The target is a polyketide cyclase/dehydrase from Marinobacter.

Target sequence: MAMYTIEIDETFDVPRNRVFALFADHGRFGKMLGAPVKRIQDSDQADPNGIGSVRKIGIGPLSLEETVIGFEPDSLIEYTITSMSPIRNHMGRIRFEDSGEGGTRVNYTITFEDIVPFTGKVVSAALEQGIRKGIKRVPKLA

Starting nanobody, numbered sequentially along the chain: QVQLVESGGGLVQAGGSLRLSCAASGSISSYIWMGWYRQAPGKQRELVAAIFRNGNLRYADSVKGRFTLSRDNAKNTVYLQMNSLKPEDTAVYYCNVITKRFYWGQGTQVTVSS

In silico complex, binder last:
């Protein structure tokens, strides 16, 4: 069983509250990544995207559910897979910081362990490429 | 249905220690995650520390090195040992578990005086 880490660190000339809003809204997050995403459970906090909210990613029997486990406005989003999955102990963390001159630095890390040996390398590569491609849409969508 | 019983909060001087306990109903093997959040007045609830079913630990950056989360599977209980407490650690601390959904305890007040 191996542990995998993805780290993406990017800076955008977009205000932090606007970048955060894009990532925090489950539907807009899905549009950014090019994946079907629907919030299927609201948070019991003021923001329905907050802690305890659940999003469904994908369609039909191959879909995954992720639950928001950390939510600090304009600063932090954390989530984990809470449905059946080919990986375990998945943790996504997205940190948002000012980058100077009104811009935003985003640090996006994902850690997980594979269930079937050697499958985690493929999963890691696909996730990293998908997120890197999607995150380039931030200036357009934010 | 999950029931959570928290204990161990109180008033302590800066630099002091407290140990929080959270006992959960049911088998700990059914939980994806068990841990602690905190909420200071006027602030959002934030993750403090948690443990995955397999024993992996997560800590907020602000508490690393000072707080230690441990688990007693036989008692279905997690403990949060809080050392080197600071006034900014003052908050209501909530136990949390995830099975299919989030379940919260009632909260226990921790107050750190300067």
């Amino acid at each position: 069983m191996a542990m995998y880490t993805i780290e993406i660190d990017e800076t955008f000339d977009v205000p932090r509250n606007r970048v955060f809003a894009l990532f925090a809204d489950h539907g807009r997050f899905g549009k950014m990544l090019g994946a079907p995403v629907k919030r299927i459970q609201d948070s019991d906090q003021a923001d329905p995207n907050g802690i305890g909210s659940v999003r469904k990613i994908g369609i039909g029997p191959l879909s995954l559910e992720e639950t928001v486990i950390g939510f600090e406005p304009d600063s932090l989003i954390e989530y984990t897979i809470t449905s059946m999955s080919p990986i375990r102990n998945h943790m996504g963390r997205i940190r948002f910081e000012d980058s100077g001159e009104g811009g935003t630095r985003v640090n996006y890390t994902i850690t997980f362990e594979d269930i079937v040996p050697f499958t985690g390398k493929v999963v890691s590569a696909a996730l990293e490429q998908g997120i890197r491609k999607g995150i380039k849409r931030v200036p357009k969508l934010a | 249905q999950v029931q959570l019983v928290e204990s161990g909060g109180g008033l302590v001087q800066a630099g002091g220690s407290l140990r929080l306990s959270c006992a959960a109903s049911g088998s700990i093997s059914s939980y994806i995650w068990m841990g602690w959040y905190r909420q200071a007045p006027g602030k959002q609830r934030e993750l403090v520390a948690a443990i995955f079913r397999n024993g992996n630990l997560r800590y907020a950056d602000s508490v690393k090195g000072r707080f230690t989360l441990s688990r007693d599977n036989a008692k279905n209980t997690v403990y949060l040992q809080m050392n080197s407490l600071k006034p900014e650690d003052t908050a209501v601390y909530y136990c949390n578990v995830i099975t299919k959904r989030f379940y919260w305890g009632q909260g226990t007040q921790v107050t750190v005086s300067s």

All structures and binding effects here are computed rather than measured, and only experiments could confirm them.

## Mutant 1: F102P

What happens when the starting binder receives F102P, in CDR3?

Result: Computed binding goes down. The binder's F102 packs against target I51, G52, T67 and I69, whereas the proline mutant has no reliable placement. Proline probably cannot cover this largely nonpolar patch as a phenyl ring does. The starting sequence remains the working design.

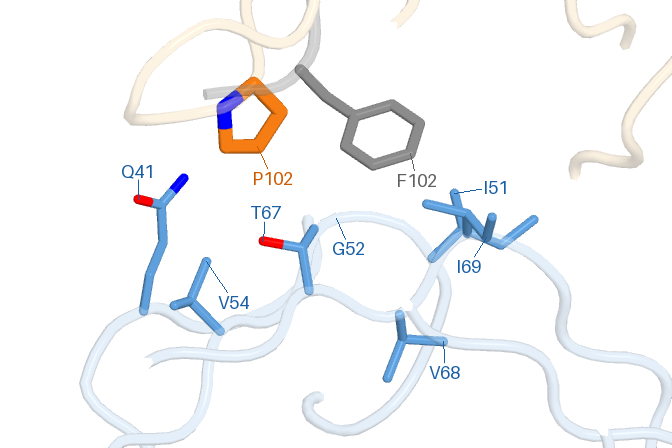
F102P near target I51, G52, T67 and I69, with the old side chain gray, the new one orange and target residues blue. These views use one predicted model apiece and draw its polar contacts as dashes; the discussion ignores those that don't recur across predictions.

## Mutant 2: F52K

How does F52K, in CDR2, affect the working design?

Result: The score is about level, so the change is not adopted. The binder's F52 rests on target N89, while lysine hydrogen-bonds to the backbone of N89 and H90. Elsewhere, binder W104 gains a hydrogen bond to target D44, but binder N54 loses its bond to target E113 and binder F102 leaves target I69. These gains and losses may cancel.

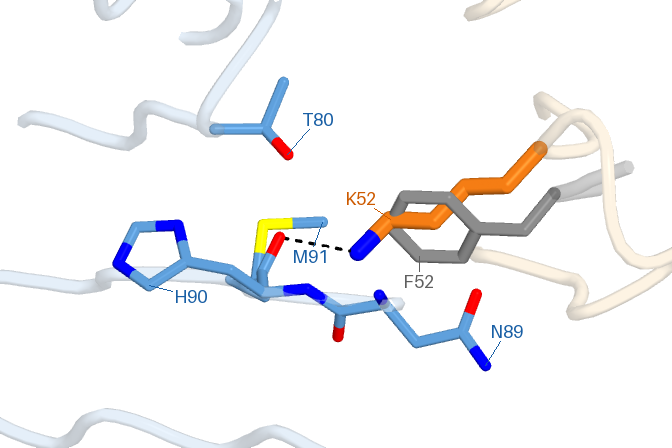
F52K beside target T80, N89, H90 and M91.

## Mutant 3: R58L and F102V

What comes of pairing R58L in CDR2 with F102V in CDR3?

Result: The pair is predicted to diminish binding sharply and is dropped. The binder's R58 packs on target M91 and hydrogen-bonds to T111. Leucine cannot make that bond, and valine offers the target's I51 patch less surface than phenylalanine. With no dependable pose and both changes made together, neither can be singled out.

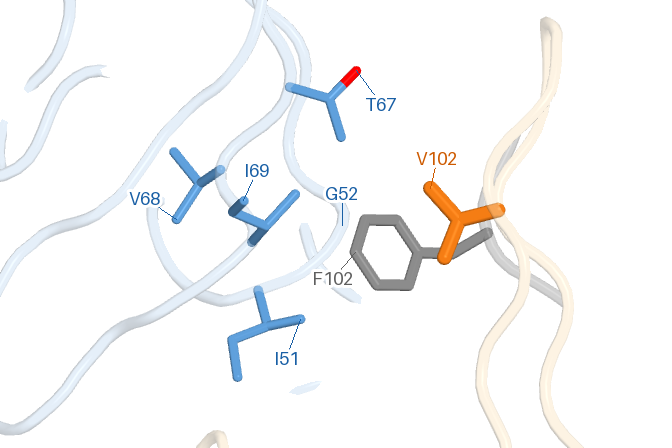
F102V with target I51, G52, T67 and I69.

## Mutant 4: R58W and F102W

How does the binder fare with R58W and F102W together?

Result: This mutant is far inferior by the score and is set aside. Tryptophans replace the binder's arginine over target M91 and its phenylalanine over target I51. The bulky rings may fit poorly at either site, but the model settles on no clear arrangement that would show which.

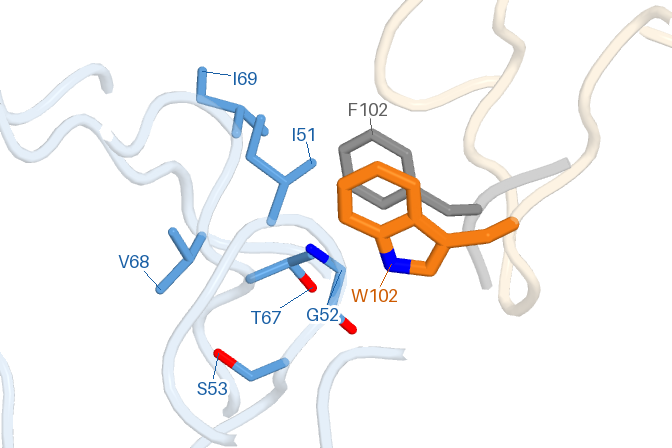
F102W laid onto the earlier design's pose, near target I51, G52, T67 and I69.

## Mutant 5: R101L

What does R101L, in CDR3, do?

Result: Computed binding falls, and the working design keeps its arginine. The binder's R101 only grazes target Q41, yet the leucine mutant cannot be positioned with confidence. So faint a contact does not explain the loss.

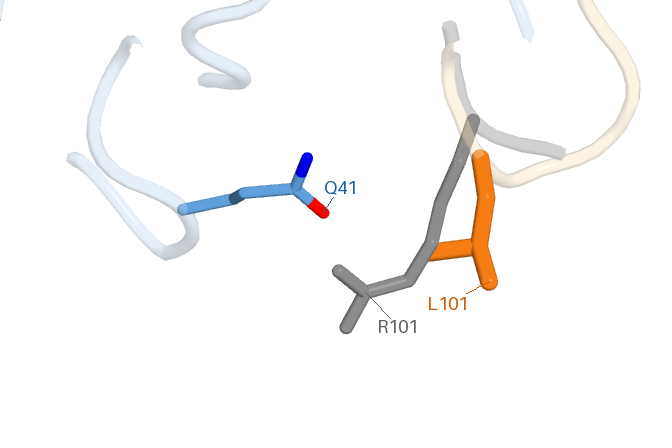
R101L next to target Q41.

## Mutant 6: F52Y and R58W

What follows from combining F52Y and R58W in CDR2?

Result: The combination is inferior by the score and is discarded. Tyrosine adds a hydroxyl to the binder ring that lies on target N89, while tryptophan removes the charged group that bonds to target T111. The resulting pose is uncertain. R58W has now appeared in two weaker-scoring mutants, though never alone.

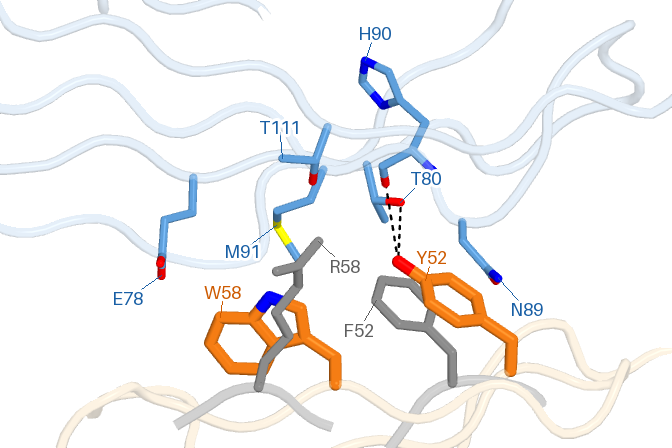
F52Y and R58W among target E78, N89, M91 and T111.

## Mutant 7: F102Y

How does the binder respond to F102Y?

Result: Computed binding drops steeply, so phenylalanine stays. The mutant has no trustworthy pose, although it differs by just a hydroxyl on the ring that covers target I51, G52, T67 and I69. The site may lack room or a partner for that polar group. Together with proline, this suggests a need for both the right shape and a nonpolar surface.

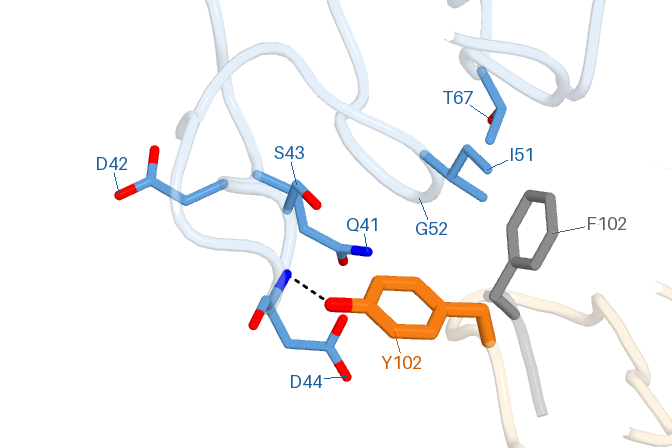
F102Y near target D44, I51, G52 and T67.

## Mutant 8: Y59A

What is the effect of Y59A, in CDR2?

Result: Predicted binding is essentially unchanged, and the change is not kept. Neither tyrosine nor alanine at binder position 59 touches the target consistently, which probably explains the tolerance. Binder W104 gains a hydrogen bond to target D44 without an evident benefit.

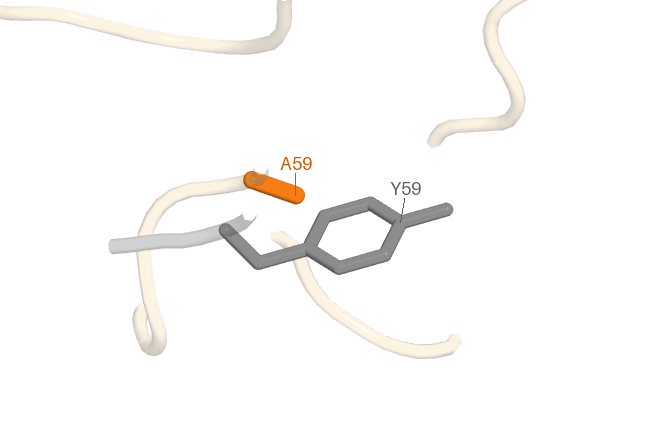
Y59A, with no target residue close enough to be drawn.

## Mutant 9: I98Q

Where does I98Q, in CDR3, leave the design?

Result: It is predicted to diminish binding and is passed over. The binder's I98 lightly brushes target I69 and T82. With glutamine, the binder adopts a different pose, in which Q98 packs on target G52. The branched, nonpolar isoleucine may help seat the binder despite making little direct contact.

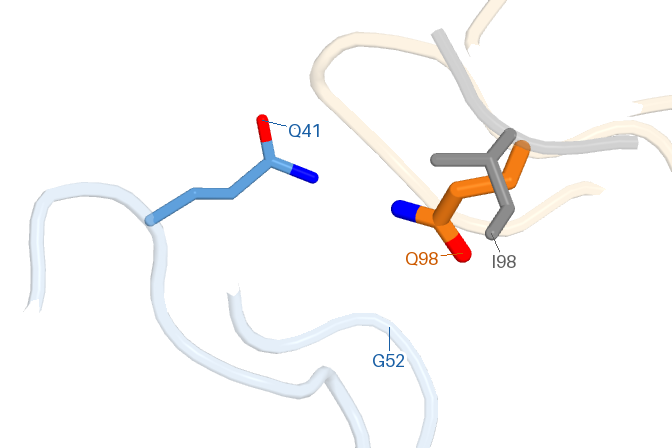
I98Q near target Q41 and G52, with the old binder laid onto the new pose.

## Mutant 10: N56Y

What happens with N56Y, in CDR2?

Result: Computed binding goes up, and this mutant becomes the working design. The binder's N56 hydrogen-bonds to target E113, whereas tyrosine packs against target M3 and N89. Binder N54 also loses its bond to E113, and binder F102 its contact with target I69. A broad ring against methionine and the neighboring loop seems to outweigh these losses, perhaps because surface hydrogen bonds must compete with water.

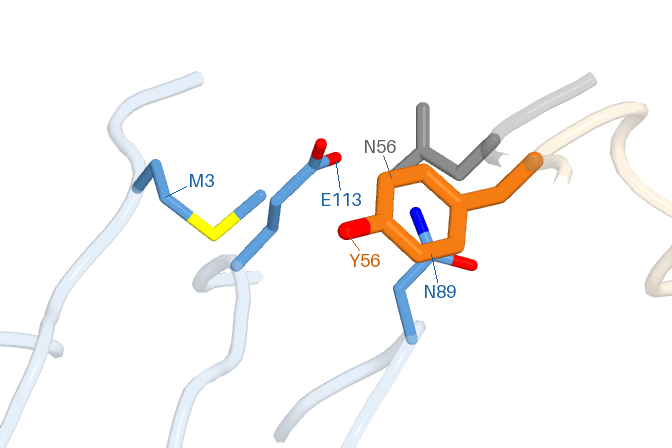
N56Y with target M3, N89 and E113.

## Mutant 11: R58Y and I98L

How do R58Y and I98L perform on the new working design?

Result: They are far inferior by the score, and neither is carried forward. In the working design, binder R58 forms a salt bridge with target E78 and packs on M91, though it also lies near the like-charged R93. Binder I98 skims target T67, I69 and T82. Losing the salt bridge or moving the side-chain branch at 98 could matter, but the mutant yields no firm pose, and the two effects cannot be separated.

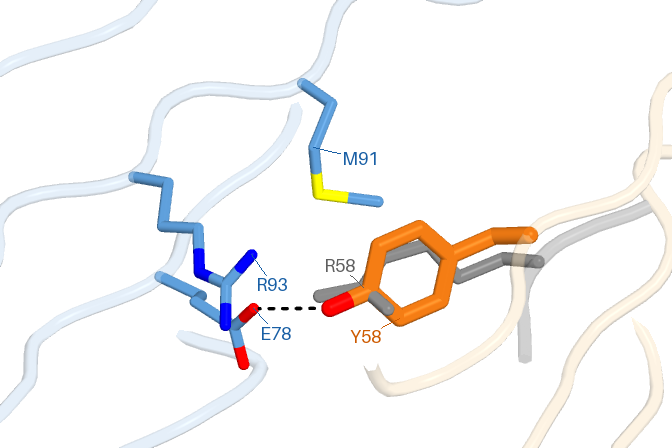
R58Y beside target E78, M91 and R93.

## Mutant 12: F102V

What does F102V do on its own?

Result: It is predicted to diminish binding greatly, so it is left out. The binder's F102 covers target I51 and G52, but valine reaches only G52. Binder F52 also loses its packing on target N89. Valine is nonpolar yet apparently too short, and it could account for much of the loss in mutant 3.

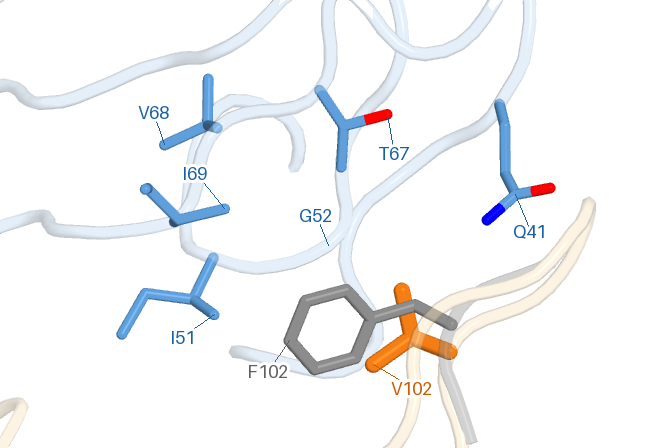
F102V facing target I51, G52 and T67.

## Mutant 13: F52W and R58Y

What is the outcome of F52W together with R58Y?

Result: The pair is superior by the score, and both changes enter the working design. The binder's F52 packs on target N89 and M91, while tryptophan spreads lighter contacts across T80, N89, H90 and M91. Tyrosine at binder position 58 keeps the packing on M91 and gives up the salt bridge to target E78, but also removes a positive charge near target R93.

Relief of that repulsion or the broader ring at 52 may help, though neither change is tested alone. The salt bridge is evidently dispensable here, which casts suspicion on I98L in mutant 11.

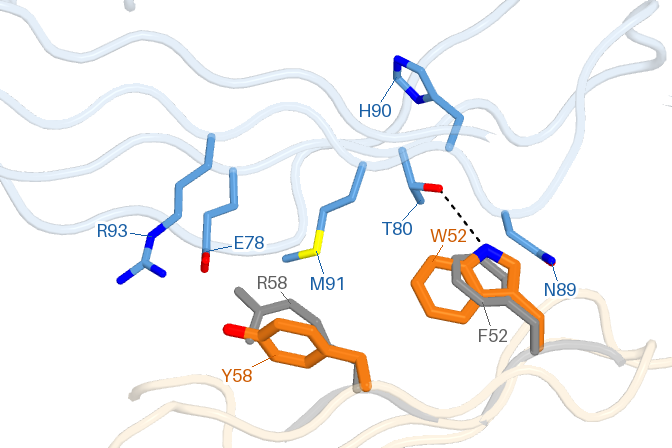
F52W and R58Y among target E78, T80, N89, M91 and R93.

## Mutant 14: W52L and F102V

What results from combining W52L with F102V?

Result: Computed binding goes down by a wide margin, and the working design stands. The pose shifts, taking binder residue 52 from the target's N89 region to V122 and V123, and binder residue 102 from target I51 and G52 to a faint touch on V116. Binder Y37, I98 and W104 lose their respective contacts with target I51, T82 and D44. Because F102V alone already scores very poorly, leucine's share is unclear.

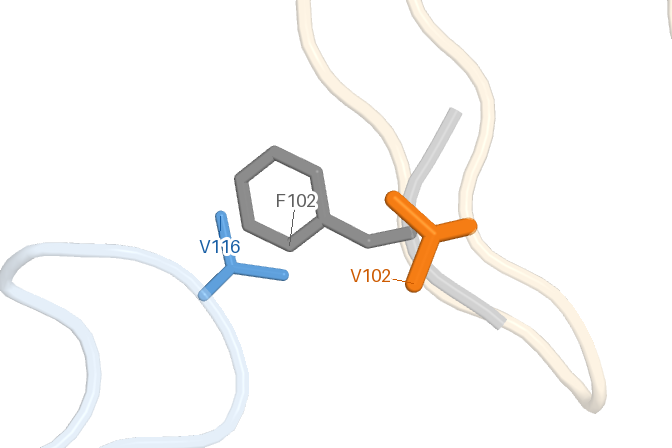
F102V near target V116, with the old binder laid onto the new pose.

## Mutant 15: Y56L

How does Y56L compare with the working design?

Result: Leucine is inferior by the score and is not retained. The binder's Y56 lies against both target M3 and N89, whereas leucine keeps only N89. Binder W52 gains packing on N89, apparently too little to compensate. Nonpolar character alone seems insufficient without the reach to M3.

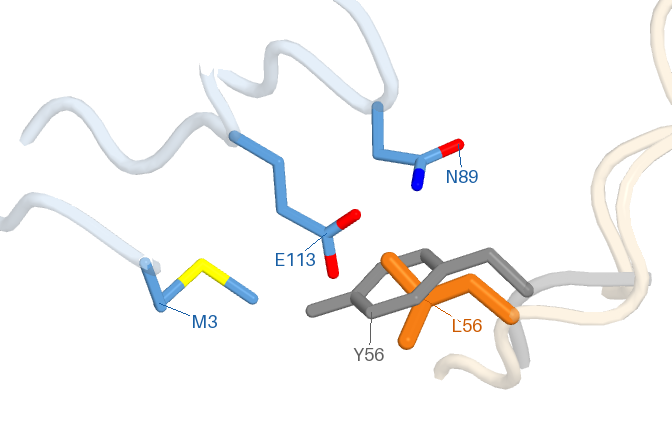
Y56L with target M3, N89 and E113.

## Mutant 16: Y56N

What does Y56N, a return to the starting residue, do here?

Result: Computed binding declines, so tyrosine stays. Like leucine, asparagine packs on target N89 and misses M3, while binder W52 again gains packing on N89. The original hydrogen bond to target E113 does not return. That both shorter residues lose M3 supports the inference that this contact underlies tyrosine's advantage.

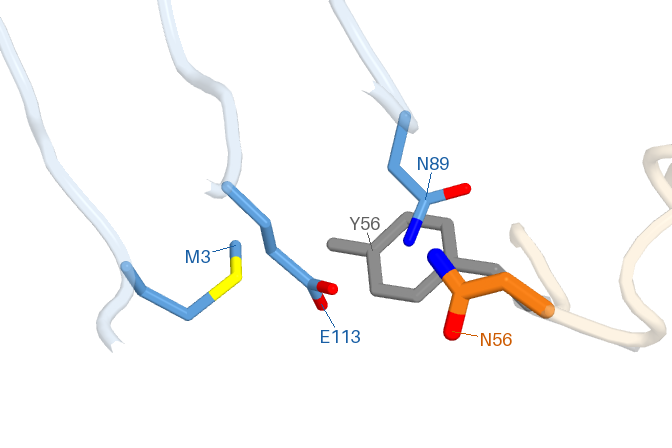
Y56N with target M3, N89 and E113.

## Mutant 17: N54S

What effect does N54S, in CDR2, have?

Result: The change is predicted to boost binding and joins the working design. The binder's N54 hydrogen-bonds to target N89. Serine preserves that bond and adds packing against target R88, while binder W52 now packs on N89. The smaller polar side chain may let CDR2 settle closer to this target loop.

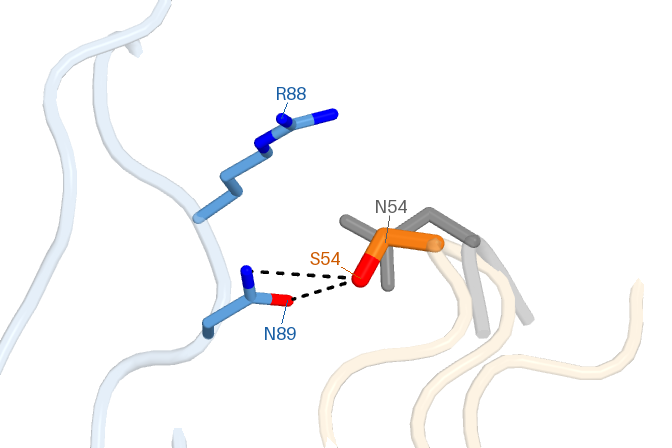
N54S beside target R88 and N89.

## Mutant 18: I98A

How does the design fare with I98A?

Result: Alanine is far inferior by the score, and isoleucine is kept. The light contacts of binder I98 with target T67, I69 and T82 disappear. Binder L47 gains packing on target I69, but binder W52, S54 and Y58 lose their respective interactions with target N89, R88 and R93. As with glutamine, the effects extend beyond the changed residue, suggesting that isoleucine supports the binder's overall fit.

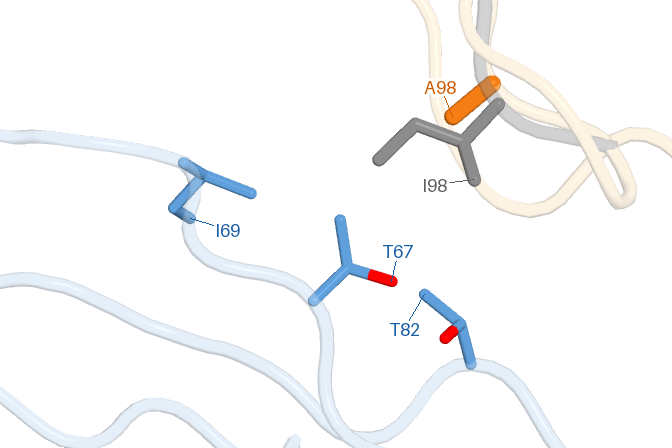
I98A near target T67, I69 and T82.

## The best design and what the predictions favor

Mutant 17 is the overall best, carrying F52W, N54S, N56Y and R58Y. It is far superior to the start by the score, and its interface is modelled with confidence.

Final sequence: QVQLVESGGGLVQAGGSLRLSCAASGSISSYIWMGWYRQAPGKQRELVAAIWRSGYLYYADSVKGRFTLSRDNAKNTVYLQMNSLKPEDTAVYYCNVITKRFYWGQGTQVTVSS

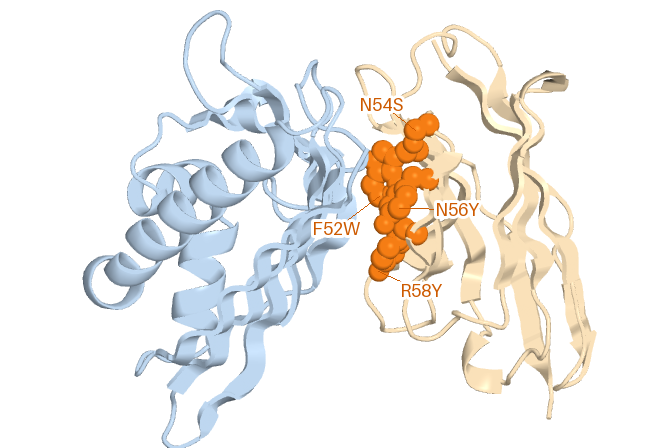
The whole final complex, with the target pale blue, the binder pale orange and side chains that differ from the start as orange spheres.

The predictions favor nonpolar cover for the target's I51 and I69 region. Binder F102 packs on target I51, G52 and T67, and binder I98 appears to support the fit. Around them, binder W33 and Y37 cover target I69, Y37 also bonds to its backbone, and binder Y37 and W104 meet target I51. Binder I32 rests on target T82 and binder Q44 on target P73, while W104 bonds to target D44. These surrounding residues were never varied, so their importance is inferred from contacts alone.

In CDR2, the predictions favor aromatic side chains around one small polar residue. Binder Y56 spans target M3 and N89, and binder S54 bonds to N89 while packing on R88. Binder W52 and Y58, favored as a pair, both lie on target M91. W52 also packs on target N89 and bonds to T80, while Y58 packs against and bonds to target R93.

The predictions disfavor proline, valine or tyrosine at binder position 102, glutamine or alanine at 98, leucine at 101, and leucine or asparagine at 56. Keeping the hydrogen bonds to target E113 or the salt bridge to E78 appears to matter less than a close fit over these two target surfaces.